# A minibinder on the ferric uptake regulation protein

The surface this binder covers on the bacterial ferric uptake regulation protein is made of short stretches of helix and the loops leading into them. It mixes arginines and acidic groups with small polar side chains and a few hydrophobic ones. The binder has 67 residues and three helices.

Target sequence: MEAEALVRDLRSEGLRITAARRAICDALAANQGEHLNATEIRQRAEEGSGIRIDQSTVYRTIDVLERLDVLHHIHLGHGPAIVHLSAETDHQHLVCEHCGKMVDIPIDEVVEAFESLAHRHSFTSIQGTHFAIVGTCGDCATG

Starting binder sequence: RKMTKTEADNVLDAVEDLANALGISKKELFDKIRPELIRELKEKAGFDDESISNMIEMYRSYVRRDQ

Structure prediction before any mutation:
Amino acid sequence: MEAEALVRDLRSEGLRITAARRAICDALAANQGEHLNATEIRQRAEEGSGIRIDQSTVYRTIDVLERLDVLHHIHLGHGPAIVHLSAETDHQHLVCEHCGKMVDIPIDEVVEAFESLAHRHSFTSIQGTHFAIVGTCGDCATG
Amino acid sequence: RKMTKTEADNVLDAVEDLANALGISKKELFDKIRPELIRELKEKAGFDDESISNMIEMYRSYVRRDQ
């Protein structure tokens, strides 16, 4: 995912692109392969830009991008949620609790149930919330 | 008139830009200018009191998330 694509997504929502918002997009794009929480994203954005970035601006930017299904939170059950960019929003993650191996799994089986639940409670739009399914990978289980 | 979520975000972003230009934190600037900011949003932009209050609460809720 390119930083400029993230900037275009924010602009499409009517936001003016401030230096802070651009720095956050740059940090998200540059750190795609890492498991960073929102505080760590702020730190990387400040390091990369040299400007002070308010934590609320990071949260507000992440929330916009999550609503657009461009990123999601991964909840590992033992700390702040991890922010993860996604090219596709139809996957969930398996995470090994021992080595940290992460595997994408299709969520097709769950999507219909989520939409059915939303409709029964008079909700009409579901934006993805992702969570990790924590277990033990085969390598760790054999060793 | 009512302030959209995007308009509220743009106001809060502008405060951050100014804080950076002044070399102070967004919180410090916002606390100092809040009465004047509220007056200008009402008088010059015509936003109603409820919308302005919602913007302020939106900002404070994100600040509390960091705590």

All structures and binding effects here are inferred by computation, not observed in experiments. Each design is made from, and compared with, the best one so far, called the template. Edits always refer to binder residues.

## The middle of helix 1 and the neighbouring helices

What does E16H+R65N, in helices 1 and 3, do to the starting binder?

Prediction: The pair is expected to hurt binding badly. In the template, binder E16 rests against target T57 and hydrogen-bonds to it and to the backbone of target D54. Binder R65 lies on target Y59 and forms a salt bridge with target D63. Both edits remove a charge, but the design has no reliable placement on the target, so the new contacts are unknown and the blame cannot be divided.

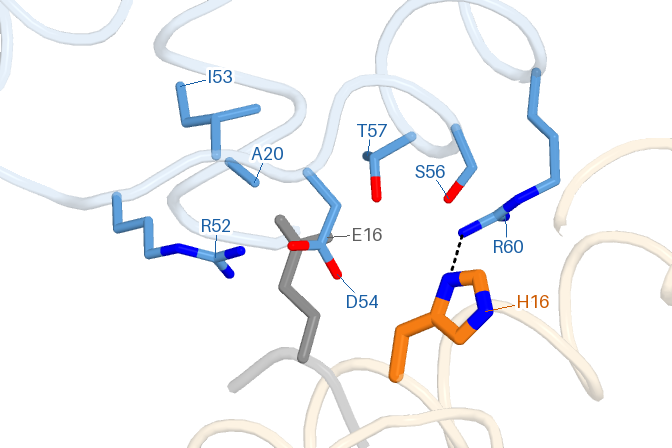
E16H near target D54, T57 and R60, with the old side chain in gray, the new one in orange and target residues in blue. These views use one predicted model apiece and draw its polar contacts as dashes; the discussion ignores those that don't recur across predictions.

How does K26M in helix 2 fare?

Prediction: Binding is predicted to improve greatly. Binder K26 touches target D54, but its positive charge sits close to that of target R60. Methionine keeps the D54 contact with a similarly long, uncharged side chain, so relief of repulsion is the likely benefit. K26M joins the template.

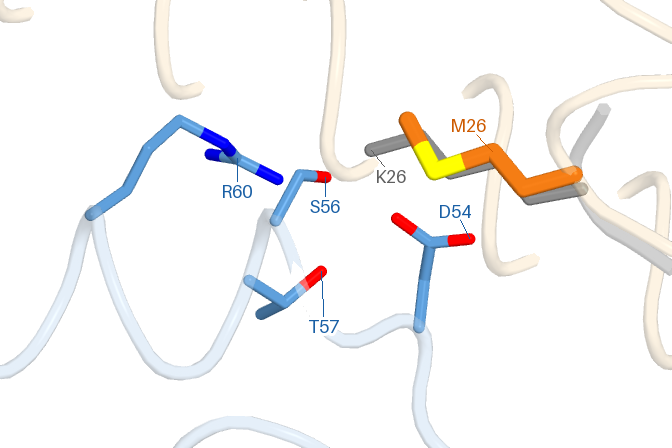
K26M beside target D54, S56, T57 and R60.

What follows from D13Y+D17N, a turn apart on helix 1?

Prediction: These edits are predicted to impair binding severely. Both binder aspartates lie against target T18, and binder D13 also pairs with target R21 and R60. No dependable pose emerges for the design. Losing negative charge beside the arginines is a plausible cause, though the bulk of tyrosine may matter too. The template stays.

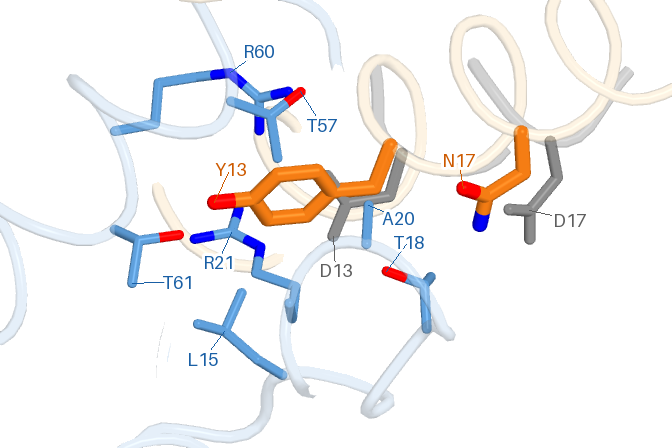
D13Y+D17N overlaid on the template's pose, near target T18, R21 and R60.

And E16K+N20S, further along that helix?

Prediction: A large loss of binding is expected. Binder E16 and N20 hydrogen-bond to the target backbone at D54 and R52, respectively. Lysine cannot accept hydrogen bonds as glutamate does, and serine has less reach than asparagine. Either could loosen the hold on this loop, but the design's position is too uncertain to tell. Neither edit is kept.

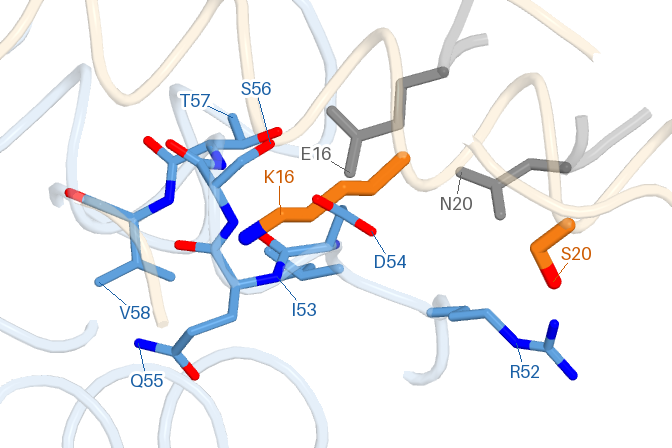
E16K+N20S overlaid on the template's pose, beside target R52, I53, D54 and T57.

## Helix 3, the length of helix 1 and the loop after it

What happens with L18A+Y62L, in helices 1 and 3?

Prediction: This combination is expected to help binding. Binder position 18 has no lasting target contact as leucine or alanine. Binder Y62 lies across target S56, Y59, R60 and D63, with a hydrogen bond to D63. Leucine gives up D63 but keeps the rest, and binder M58 now meets target R60.

The smaller side chain may let helix 3 settle more snugly, although L18A could be acting through the binder's own fold. Both edits enter the template, alongside K26M.

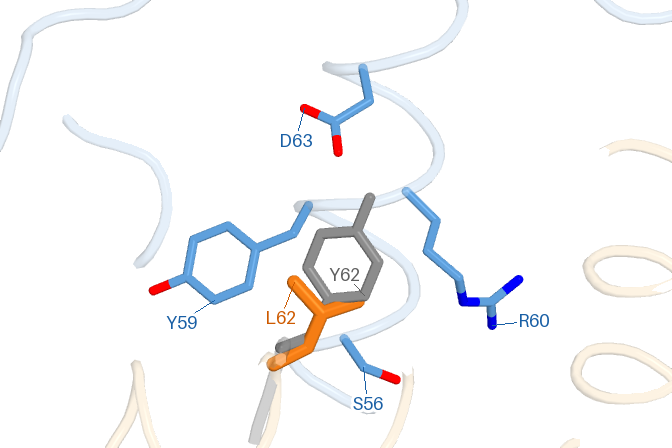
Y62L among target S56, Y59, R60 and D63.

What is the effect of T6L+M26H, in helices 1 and 2?

Prediction: Together they are predicted to impair binding sharply. Leucine still touches target G14 and L15, but lacks the hydroxyl with which binder T6 bonds to the backbone of target E13. Binder N10 also loses its hydrogen bonds to the target backbone at G14 and R16, and its contact with target L15. Binder H26 stays against target D54, and the backbone of binder I24 gains a hydrogen bond to target R52.

The start of helix 1 seems to lose its grip, which points toward T6L without isolating it. The template is unchanged.

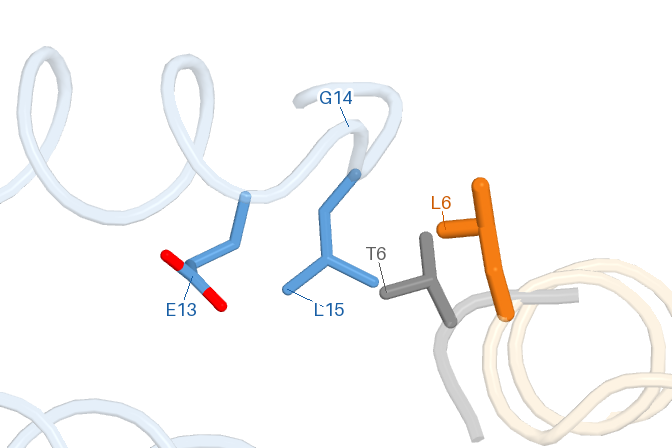
T6L next to target E13, G14 and L15.

How does helix 1 respond to D9P+D17P?

Prediction: Binding is expected to suffer heavily. In the template, binder D9 touches target L15, forms salt bridges with target R21 and R60, and bonds to R60 through its own backbone. Binder D17 meets target T18. The prolines remove these acids and, lacking a backbone NH, probably distort the helix. The design has no trustworthy pose and is set aside.

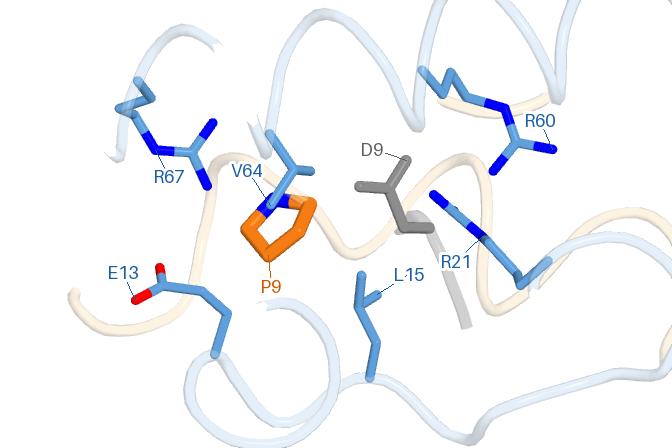
D9P overlaid on the template's pose, near target L15, R21 and R60.

Does I24G, in the loop after helix 1, make a difference?

Prediction: It is predicted to impair binding. Binder position 24 only grazes target R52, before and after, so direct contact does not explain the result. Elsewhere, binder D17, M58 and D66 lose touch with target T18, R60 and Q55, respectively. Glycine may loosen the loop and let the helices shift. The template keeps I24.

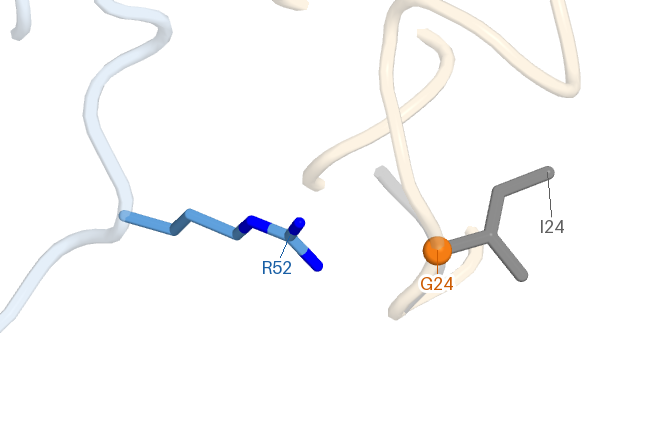
I24G near target R52.

## Helix 1 and the target's loops and arginines

What does E16G do by itself, midway along helix 1?

Prediction: This single edit is expected to hurt binding greatly. Glycine has no side chain to replace the hydrogen bonds from binder E16 to target T57 and the D54 backbone, and it also tends to destabilize helices. The model cannot place the design with confidence. With no second edit involved, position 16 itself emerges as important, and E16 stays.

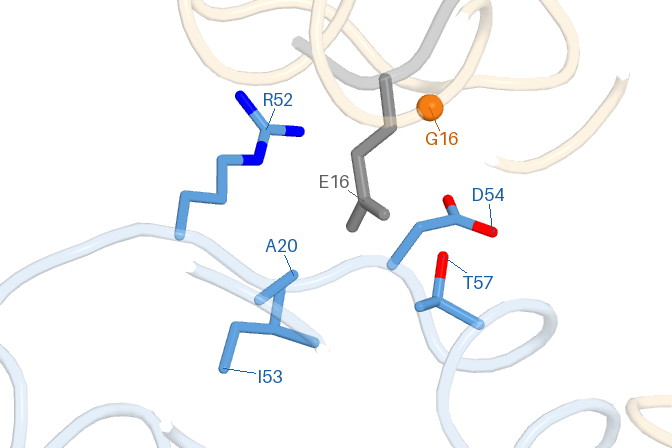
E16G beside target R52, I53, D54 and T57.

What comes of K5W+M26H, in helices 1 and 2?

Prediction: The predicted result is a steep drop in binding. Binder K5 only brushes target R67, while binder M26 rests on target D54. Without a credible pose, the contacts offer little explanation. Both designs containing M26H fare poorly, which casts suspicion on histidine, but each carries another edit. The template stands.

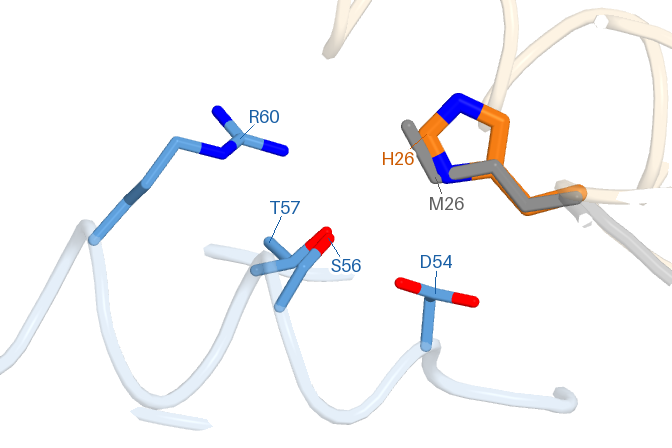
M26H near target D54, S56, T57 and R60.

How about N10W+L12E, both in helix 1?

Prediction: These edits are expected to hurt binding severely, and they are dropped. Binder N10 touches target L15 and hydrogen-bonds to the target backbone at G14 and R16, an arrangement that bulky tryptophan is unlikely to reproduce. Binder L12 lies against target R60. Glutamate might seem a good partner for that arginine, but it sacrifices a hydrophobic side chain. The pose is unresolved, and either edit could be responsible.

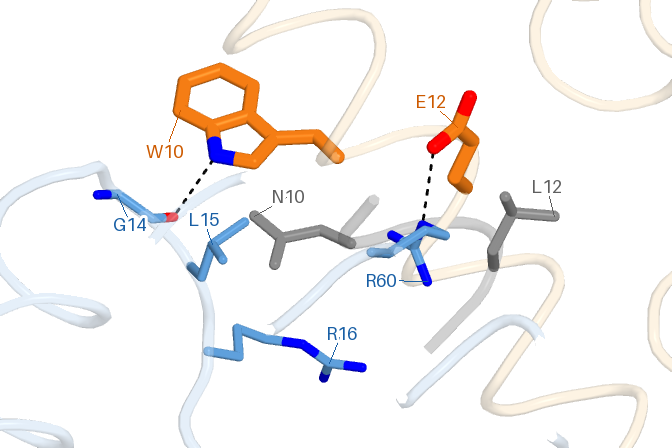
N10W+L12E with target G14, L15, R16 and R60.

Where does D9H+R65G, in helices 1 and 3, lead?

Prediction: The pair is predicted to impair binding strongly. Binder H9 touches target L15, R60 and V64 and hydrogen-bonds to R60, but the aspartate's salt bridges to target R21 and R60 are gone. Binder G65 gives up the arginine's contact with target Y59, and binder M58 leaves target R60. The histidine's added contacts apparently cannot offset the combined losses of charge pairing and helix 3 packing. The template remains as it is.

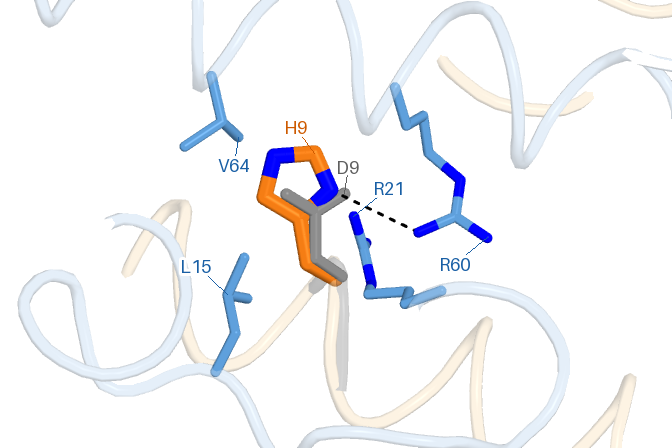
D9H among target L15, R21, R60 and V64.

## The rim and the centre of the interface

What do S25A+D66G do, in the loop and near the binder's tip?

Prediction: Binding is expected to stay about the same. Binder position 25 makes only glancing contact with target R52 as serine or alanine. Binder D66 lies against target Q55 and Y59, which glycine scarcely reaches. These rim contacts seem to contribute little, and the template is retained.

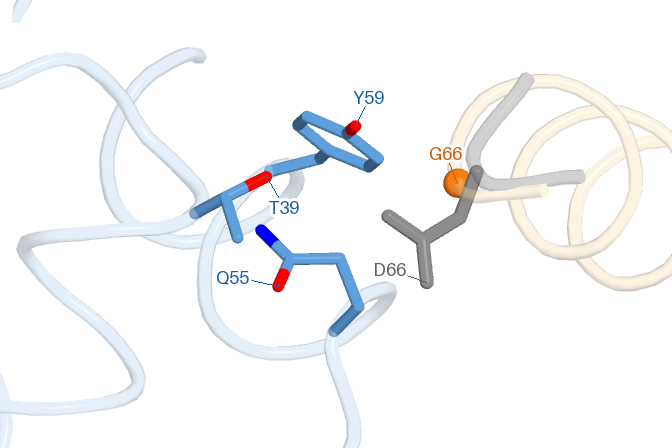
D66G near target T39, Q55 and Y59.

How does L12Y+R65V, in helices 1 and 3, compare?

Prediction: It is predicted to impair binding by a wide margin. Tyrosine may crowd the spot where binder L12 meets target R60. Valine, short and poorly suited to helices, may fail to reach target Y59 as binder R65 does. With no convincing pose, both explanations remain conjecture, and neither edit is adopted.

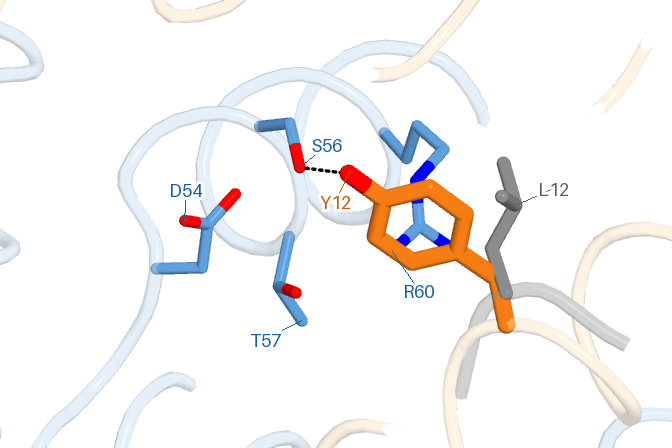
L12Y beside target D54, S56, T57 and R60.

What happens when D9E lengthens an acid in helix 1?

Prediction: The edit is expected to hurt binding. Binder E9 keeps the salt bridges to target R21 and R60 and the contact with target L15, and it also packs against R60. However, its backbone no longer hydrogen-bonds to R60, and binder T6 loses touch with L15. The extra methylene probably nudges the helix out of place, suggesting that length matters as well as charge. D9 stays.

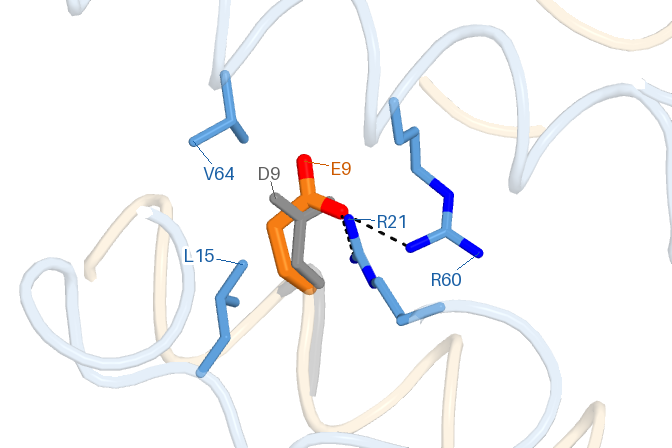
D9E with target L15, R21, R60 and V64.

What happens when E16D shortens an acid in the same helix?

Prediction: This edit is predicted to impair binding. Binder D16 still hydrogen-bonds to target T57, but no longer packs against it or bonds to the backbone of target D54. Its charge now sits near the like charge of D54. Binder R65 gains a salt bridge with target D63, while binder D17 and M58 lose target T18 and R60, respectively. Glutamate's length appears necessary to reach the backbone without repulsion, so E16 is kept.

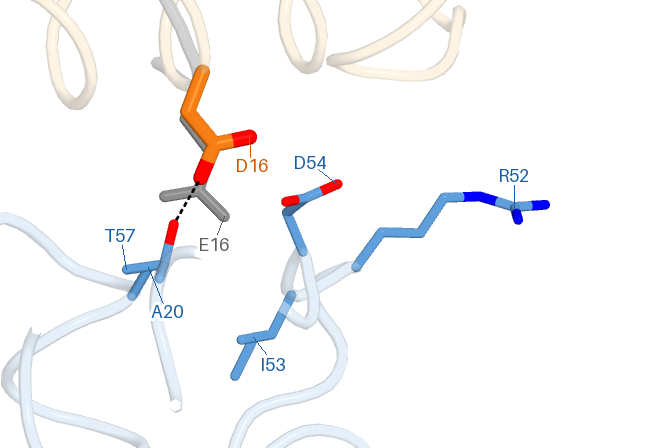
E16D beside target R52, I53, D54 and T57.

## The whole interface

The best design is K26M+L18A+Y62L. It is predicted to bind far better than the starting binder, and its interface is modelled with confidence.

Final binder sequence: RKMTKTEADNVLDAVEDAANALGISMKELFDKIRPELIRELKEKAGFDDESISNMIEMYRSLVRRDQ

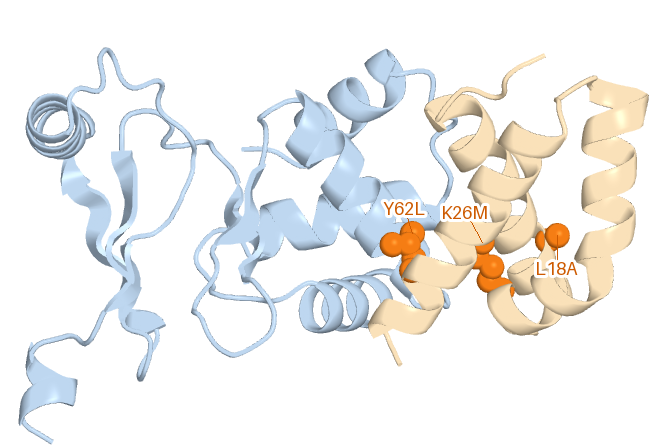
The final complex, with the target in pale blue, the binder in pale orange and the side chains that differ from the start as orange spheres.

## What this target wants from a binder

The predictions favor a polar helix 1 with side chains of the right length. Binder D9 and D13 supply negative charge to target R21 and R60, while binder E16 reaches target T57 and the D54 backbone. Single edits support aspartate at 9 and glutamate at 16 specifically. Binder T6, N10 and N20 add hydrogen bonds to the target's backbone, though the evidence for them, as for D13, comes from paired edits.

Around target R60 and its neighbours, the predictions favor uncharged, moderately sized side chains at binder L12, M26, M58 and L62, the last tested only together with A18. Binder I24 seems to support the interface indirectly, and binder R65 is best left against target Y59, although it is never edited alone. Binder positions 25 and 66 appear tolerant.

The predictions argue against a positive charge at binder position 26, glycine at 16 or 24, and exchanging aspartate and glutamate at 9 or 16. Less directly, they discourage prolines, bulky replacements and the loss of acids along the binding face of helix 1.